The target is the molybdopterin oxidoreductase 4Fe-4S cluster-binding subunit, or possibly one domain of it.

Target sequence: MIKKLTCISCPIGCELTVYVEGDDIKVEGNRCPRGFEYAKNEVTNPQRMLTISVKVENGVMDLVSARTDRPIPKKMLEEAISYIKGLKVQAPIKRGDIIVKDLLNTGANLIATRTVLKK

Starting minibinder: YDPKIVKKALKKIKKYKKQLKKLKKKFKKKRKKKGKKGNKEIDEYFDENAEYLSNQIEFITKGVKEGKLSEEQIEYRLEFLEDQLESLYVLLNL

Predicted starting complex, target first:
């Protein structure tokens, strides 16, 4: 597998090429050890923003769009979705409201991205 | 109520309906490939939200054609459709 990254570990912003073959990780383009560690972390513990709908009670719509306010580990996405599937929030919900604080102890909050008014 | 607004809204709704149909087809394929390794809760969540979205497309289409929705209500509901499609896309690409 080949991934291209821009290193954020220093102001130089090295352009990195990461080769992944099973457990083997090879990094090109880093000018310091921090670039190697950054690339390694990005491929071994990928992070994703989660965008998802949450059930709404007594709203003009029965769902509200939401997203995490920071990436969470990709390996936790299915667990997060299962947790959120079981939620119901009471209208009104305003854009920016925290629906879930510290989702699954990730430090990420689930934030409403739209307003849903009460019926 | 402006015929241009109605025509534009129905065009967007038709686009979203096509996108939903494509997403449902791709998700059905993905579910078959995964077999017993699939996640039943994710599958149920997709099906429930996709059905709700289908029903909303029909409701909004009727409301637009019958002139029962204000311009503001049309815009709000079109944005809702787009947001829900994005959520389904996320489920497809897990």
């Amino acid at each position: 597998m080949i991934k291209k990254l821009t290193c954020i570990s220093c102001p130089i912003g090295c352009e990195l090429t990461v080769y992944v073959e099973g457990d083997d990780i090879k990094v090109e383009g880093n000018r310091c050890p921090r670039g190697f560690e950054y690339a390694k972390n990005e491929v071994t513990n990928p992070q994703r923003m989660l965008t998802i709908s949450v059930k709404v009670e007594n709203g003009v719509m029965d769902l509200v769009s939401a997203r995490t306010d920071r990436p969470i580990p990709k390996k936790m996405l299915e667990e997060a979705i299962s947790y959120i599937k079981g939620l119901k929030v009471q209208a009104p919900i305003k854009r920016g409201d925290i629906i879930v604080k510290d989702l699954l102890n990730t430090g990420a909050n689930l934030i409403a991205t739209r307003t849903v008014l009460k019926k | 109520y402006d015929p241009k607004i109605v025509k534009k809204a129905l065009k967007k709704i038709k686009k979203y309906k096509k996108q939903l149909k494509k997403l449902k087809k791709k998700f059905k394929k993905k579910r078959k490939k995964k077999g017993k390794k699939g996640n039943k809760e994710i599958d149920e969540y997709f099906d429930e939200n996709a059905e709700y979205l289908s029903n909303q497309i029909e409701f909004i289409t009727k409301g637009v054609k019958e002139g029962k929705l204000s311009e503001e209500q049309i815009e709000y509901r079109l944005e809702f459709l787009e947001d829900q499609l994005e959520s389904l896309y996320v489920l497809l690409n897990l």

All structures and effects below come from computer prediction, not measurement, and real binding may differ.

Problem: The template is the best design so far, initially the starting one. What does the swap D83E do in its third helix?

Solution: Predicted affinity is lower. Like the aspartate, E83 hydrogen-bonds to target S65 and forms a salt bridge with target R114, but it no longer rests against that arginine. The charge is unchanged, so the longer side chain may simply fit less snugly. The template keeps D83.

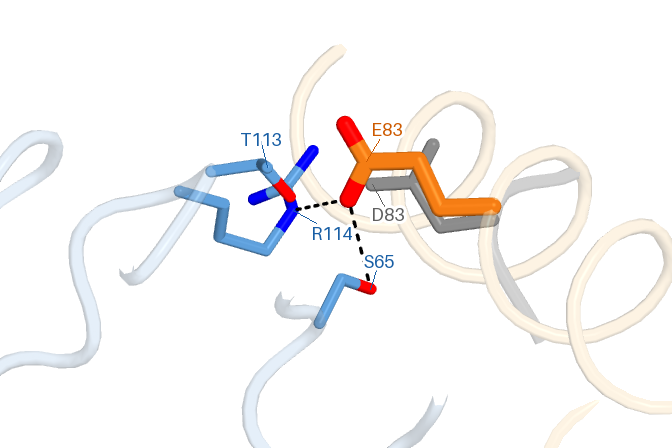
D83E beside target S65, T113 and R114, with the old side chain gray, the new one orange and the target's residues blue. Only one of the repeated predictions is pictured each time, with dashes for its possible hydrogen bonds; the discussion ignores those that don't recur across predictions.

Problem: What happens with E41L/Y45Q/Y52P in helix 2, together with D83S?

Solution: This design is far less likely to bind, by the model, which finds no reliable placement for it. In the template, E41 hydrogen-bonds to target S82, Y45 lies against target I52, I81 and K85, and Y52 covers target D62 and L63. Losing both aromatic rings and D83's charge could be costly, and proline can disrupt a helix, but these effects cannot be separated.

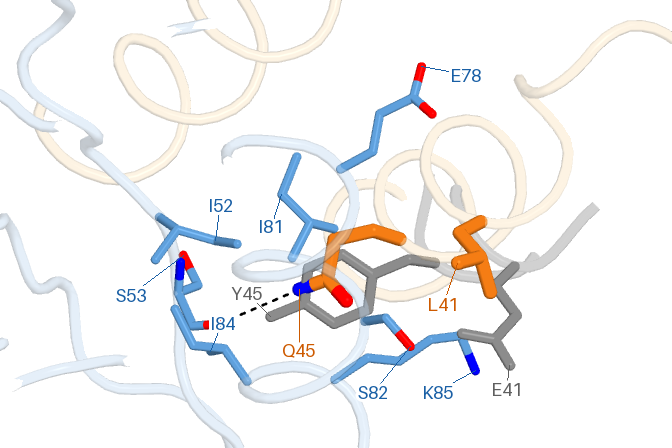
Y45Q and E41L, with target I52, S53, I81, S82 and K85.

Problem: How does E86Q, in helix 3, compare with the template?

Solution: Predicted affinity is about the same. E86 sits against target T51, which glutamine only grazes. Neither that contact nor the negative charge seems to matter much, and E86 stays.

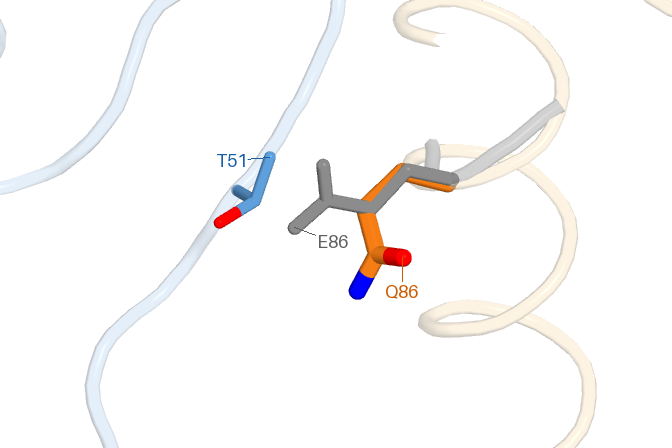
E86Q next to target T51.

Problem: What follows from N39R in the loop before helix 2, with F80I/Q84K/E86L in helix 3?

Solution: Predicted affinity is far lower, and the modelled complex is too uncertain to interpret. The template's N39 and Q84 hydrogen-bond to target E78 and S53, respectively, while F80 covers target M61 and L63. Lysine may be a poor partner for the serine, though any of the swaps could contribute. None is kept.

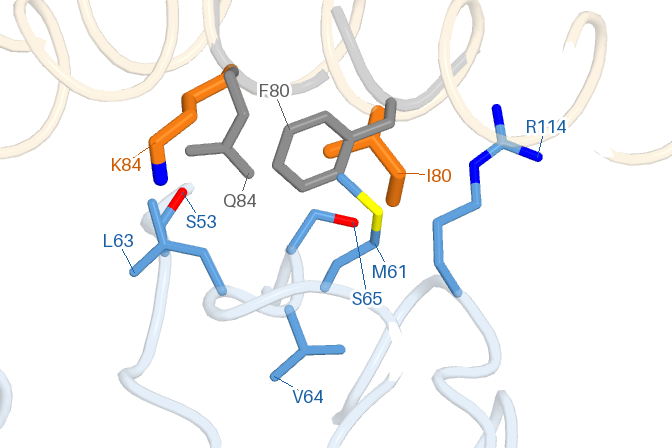
Q84K and F80I laid onto the template's pose, near target S53, M61, L63 and S65.

Problem: What is the effect of S87A, in helix 3?

Solution: The model rates this design more likely to bind. Alanine gives up serine's hydrogen bond to target S53 but stays against target I52, and binder N49 now meets target L63. A small, nonpolar side chain that favors helices plausibly suits this spot better than a hydroxyl. S87A enters the template.

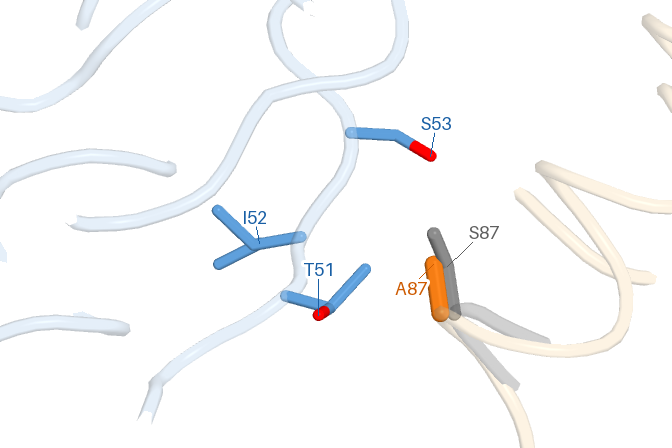
S87A facing target T51, I52 and S53.

Problem: How does the new template respond to I42V/Y45W/N49F/E86P?

Solution: Predicted affinity is much lower. The shorter V42 nearly loses touch with target E78 and I81. W45 reaches target K55 but lacks tyrosine's contact with target I52 and its hydrogen bond to the target's S53 backbone. F49 adds contact with that serine, while binder D83 separates from target S65. Bulkier rings and a proline within helix 3 may unsettle the fit, so the template stands.

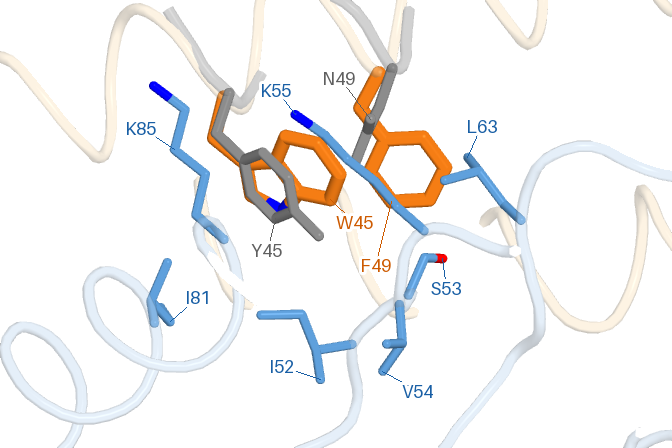
Y45W and N49F among target I52, S53, K55, L63 and K85.

Problem: What does L91K do near the end of helix 3?

Solution: By the model, binding is far less likely, with no dependable arrangement of the chains. L91 lies against target I81, a hydrophobic pairing. Lysine would have to bury a charge there, which probably explains the result. L91 stays.

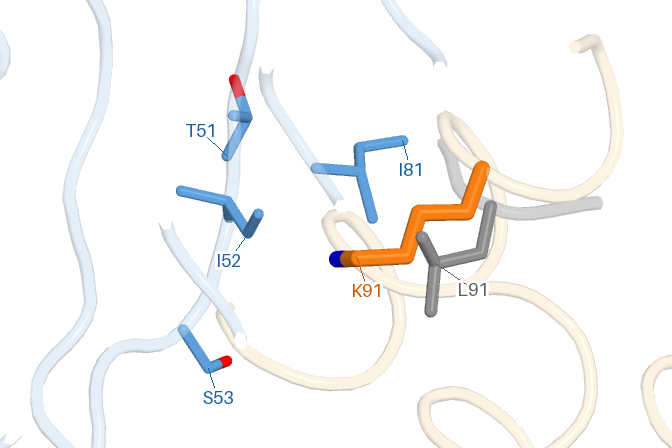
L91K with target T51, I52, S53 and I81.

Problem: Where does N39Y/D83K/Q84N/L94N leave the design?

Solution: Its predicted affinity is far lower. Y39 loses the hydrogen bond to target E78. K83 puts a positive charge beside target R114, forfeiting the salt bridge and the hydrogen bond to target S65. N84 still bonds to target S53 but leaves target L63, and N94 keeps target L77 while losing target I81. Charge repulsion and lost hydrophobic contact are plausible causes, though neither is isolated. The set is dropped.

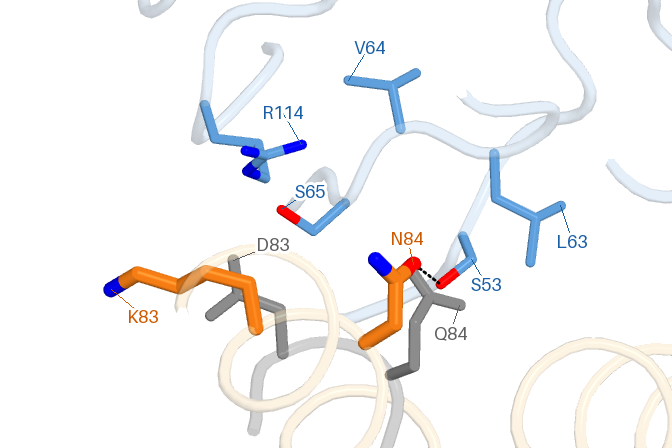
Q84N and D83K near target S53, L63, S65 and R114.

Problem: What about L94I, at the binder's C-terminus?

Solution: Predicted affinity is higher. Both leucine and isoleucine nestle against target L77 and I81, so the contacts do not explain the gain. Isoleucine's branching may fit this nonpolar patch better. The template takes up L94I.

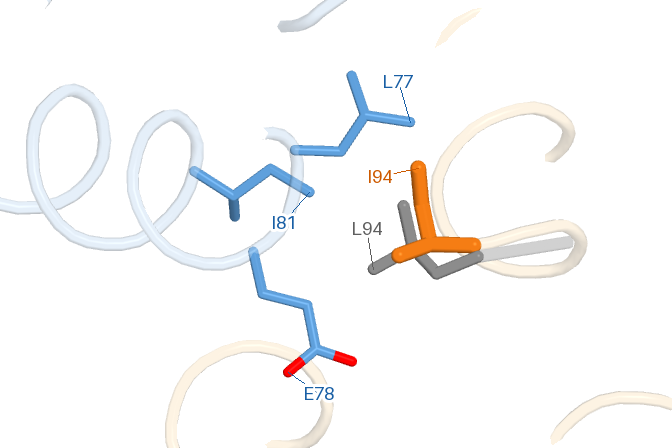
L94I beside target L77, E78 and I81.

Problem: What comes of F59R in helix 2, with R77Y/F80A/Q84N in helix 3?

Solution: This design is more likely to bind, according to the model. F59 had no lasting contact, whereas R59 forms a salt bridge with target D62. Y77 settles onto target V60 and M61, which arginine only brushed. A80 keeps target M61 but releases target L63, now met by binder L53. N84 retains the hydrogen bond to target S53 and adds bonds to the target backbone at L63 and S65. Elsewhere, binder E48 pairs with target K55.

Removing the phenyl ring at 80 may let the shorter amide at 84 approach the backbone, which it did not bond to when F80 was present. No swap can take the credit alone, and the whole set joins the template.

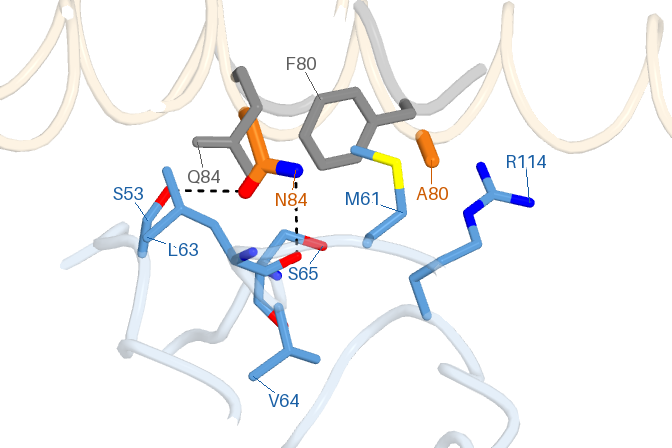
Q84N and F80A with target S53, M61, L63, V64 and S65.

Problem: How does I42H/N49F/Q56K/R59H, all in helix 2, fare?

Solution: Predicted affinity falls far below the template's. H42 abandons target E78 and I81, and H59, mostly uncharged, loses the salt bridge to target D62. K56 keeps glutamine's hydrogen bond to the target backbone at V60 but not at D62. Binder N84 loses its backbone bonds too. F49 spreads onto target S53 and K55, apparently without making up for these losses. Nothing carries forward.

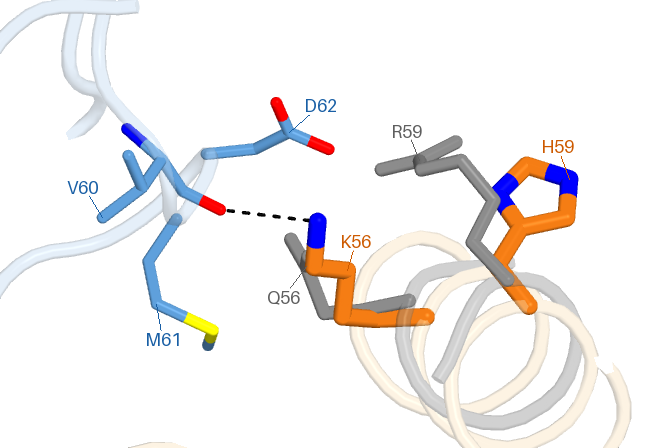
Q56K and R59H near target V60, M61 and D62.

Problem: Does V90N, in helix 3, make a difference?

Solution: The model finds binding about equally likely. Asparagine sits against target T51, which valine hardly reaches in this template. The added contact brings no clear benefit, suggesting a tolerant edge of the interface. V90 remains.

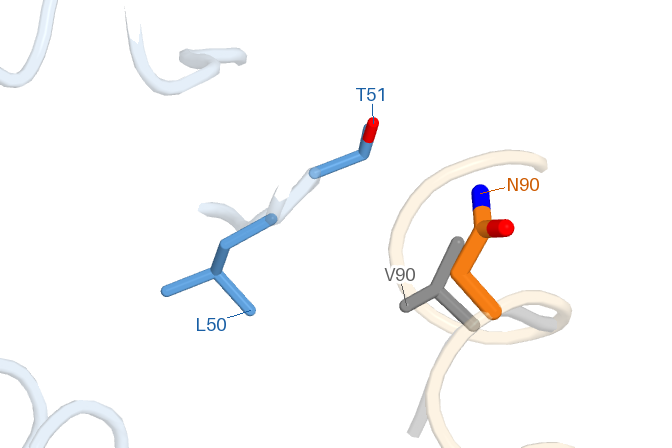
V90N beside target L50 and T51.

Problem: What is the result of E48D in helix 2, with Y77L/L81M/N84E in helix 3?

Solution: Predicted affinity is much lower. The shorter D48 loses the salt bridge to target K55, L77 holds target M61 but not V60, and M81 makes no lasting contact. E84 still bonds to target S53, but its bonds to the target backbone are gone, as are those of binder Q56. A carboxylate cannot donate hydrogen bonds as an amide does, which may be part of the cost. The template is unchanged.

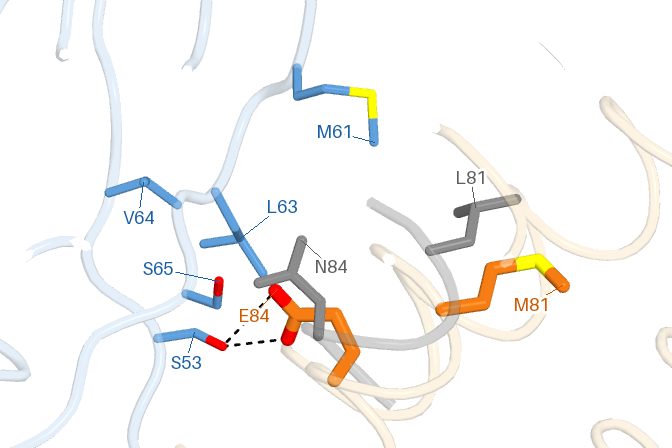
N84E and L81M with target S53, M61, L63 and S65.

Problem: How does the model respond to Y45A/E79Y/A80E/I94Y?

Solution: It rates binding far less likely and cannot place the binder with confidence. The swaps remove Y45's broad contact and E79's salt bridge with target R114, put a charge where A80 meets target M61, and enlarge the residue facing target L77 and I81. Each is a possible liability, and none is kept.

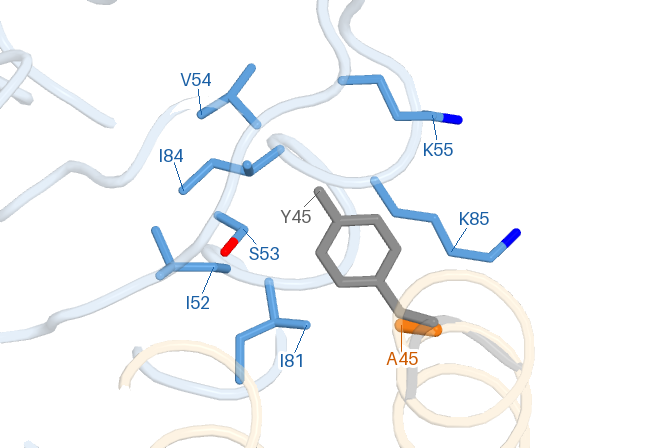
Y45A laid onto the template's pose, near target I52, S53, I81 and K85.

Problem: What does E41V do early in helix 2?

Solution: Predicted affinity is essentially unchanged. In this template E41 only skims target S82 and K85, and valine leans on the serine. The charge appears dispensable, but with no gain E41 stays.

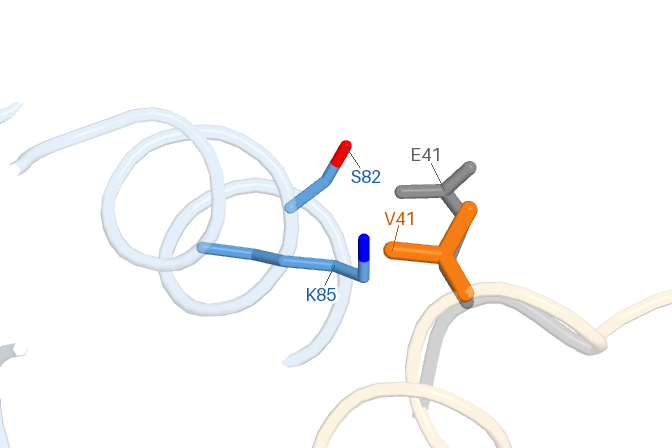
E41V beside target S82 and K85.

Problem: And E41D, at the same position?

Solution: Predicted affinity again holds level. Aspartate hydrogen-bonds to target S82, while binder L91 slips away from target I81. With polar and nonpolar side chains performing alike, position 41 seems to contribute little. The swap is not adopted.

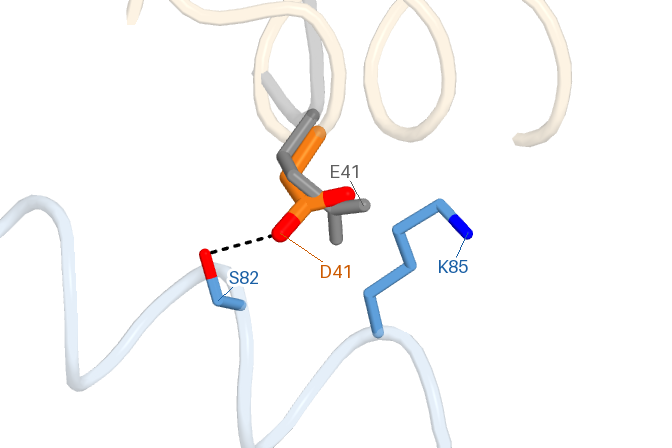
E41D beside target S82 and K85.

Problem: What is the effect of Y76S, in helix 3?

Solution: The design is less likely to bind, by the model. Y76 spans target V60, M61, R114 and T115 and hydrogen-bonds to that threonine's backbone. Serine keeps a hydroxyl but holds none of these contacts, so the ring's size and reach probably matter. Binder E79 and D83 draw against target R114 without making up the loss. Y76 stays.

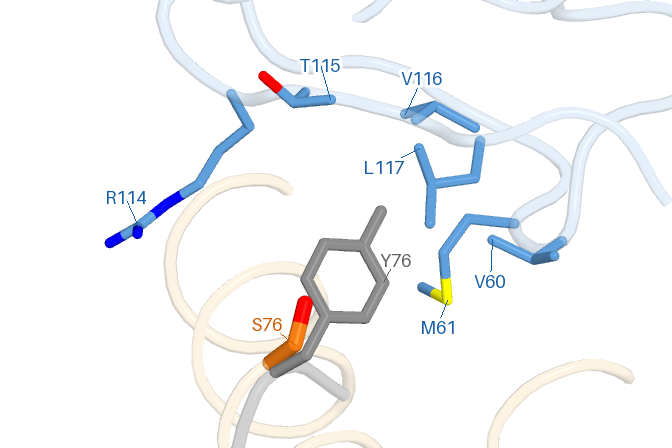
Y76S with target V60, M61, R114 and T115.

Problem: What happens with Y45D/N49Y/Q56G in helix 2, together with A87I?

Solution: Predicted affinity is far lower, and no trustworthy complex emerges. D45 would bring a charge toward target I52 and I81, Y49 adds bulk by target L63, and G56 has no side chain to bond with the target backbone. I87 may crowd the space alanine fills against target T51, I52 and S53. The individual effects are unknown, and the template stands.

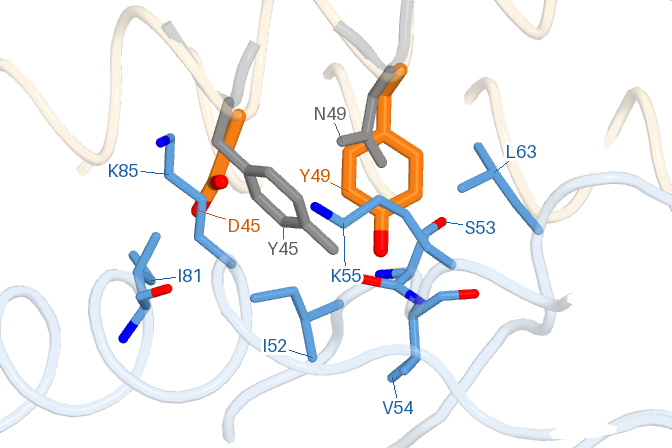
Y45D and N49Y laid onto the template's pose, near target I52, S53, L63 and I81.

The best design overall carries F59R/R77Y/F80A/Q84N/S87A/L94I. Its predicted affinity is far higher than the starting design's, and its interface is modelled with confidence.

Final sequence: YDPKIVKKALKKIKKYKKQLKKLKKKFKKKRKKKGKKGNKEIDEYFDENAEYLSNQIERITKGVKEGKLSEEQIEYYLEALEDNLEALYVLLNI

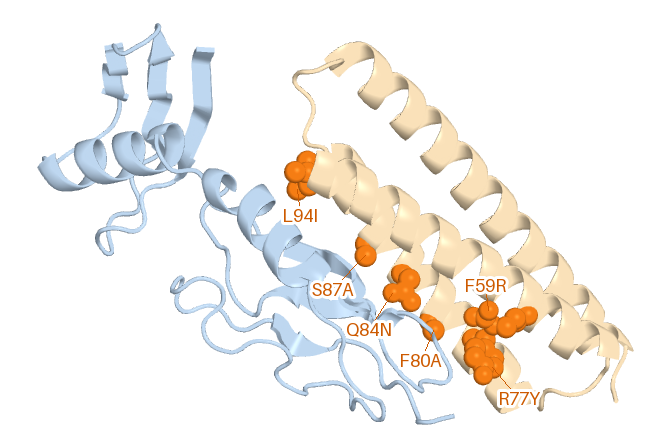
The final complex, with the target pale blue, the binder pale orange and side chains that differ from the start as orange spheres.

The predictions favor a binder whose second and third helices cover two nonpolar patches. At target I52, L77 and I81, single swaps support a small A87, a hydrophobic L91 and a branched I94. Binder I42 and Y45 complete this patch, and every design replacing either has much lower predicted affinity, though always alongside other swaps. At target V60, M61 and L63, the predictions favor the large ring of Y76 and, as a group with R59, an aromatic Y77, a small A80 and a short amide at 84.

Around these patches, the favored design uses the amides of Q56 and N84 to bond to the target backbone. It also matches charges: binder E44 with target K85, E48 with target K55, R59 with target D62, and E79 and D83 with target R114. Binder positions 41, 86 and 90 tolerate the conservative or small replacements tried singly.

The predictions argue against lysine at 91, shrinking Y76 and lengthening D83. Less directly, they warn against prolines within the binding helices, a positive charge facing target R114, and charged residues at binder positions 45, 80 and 84.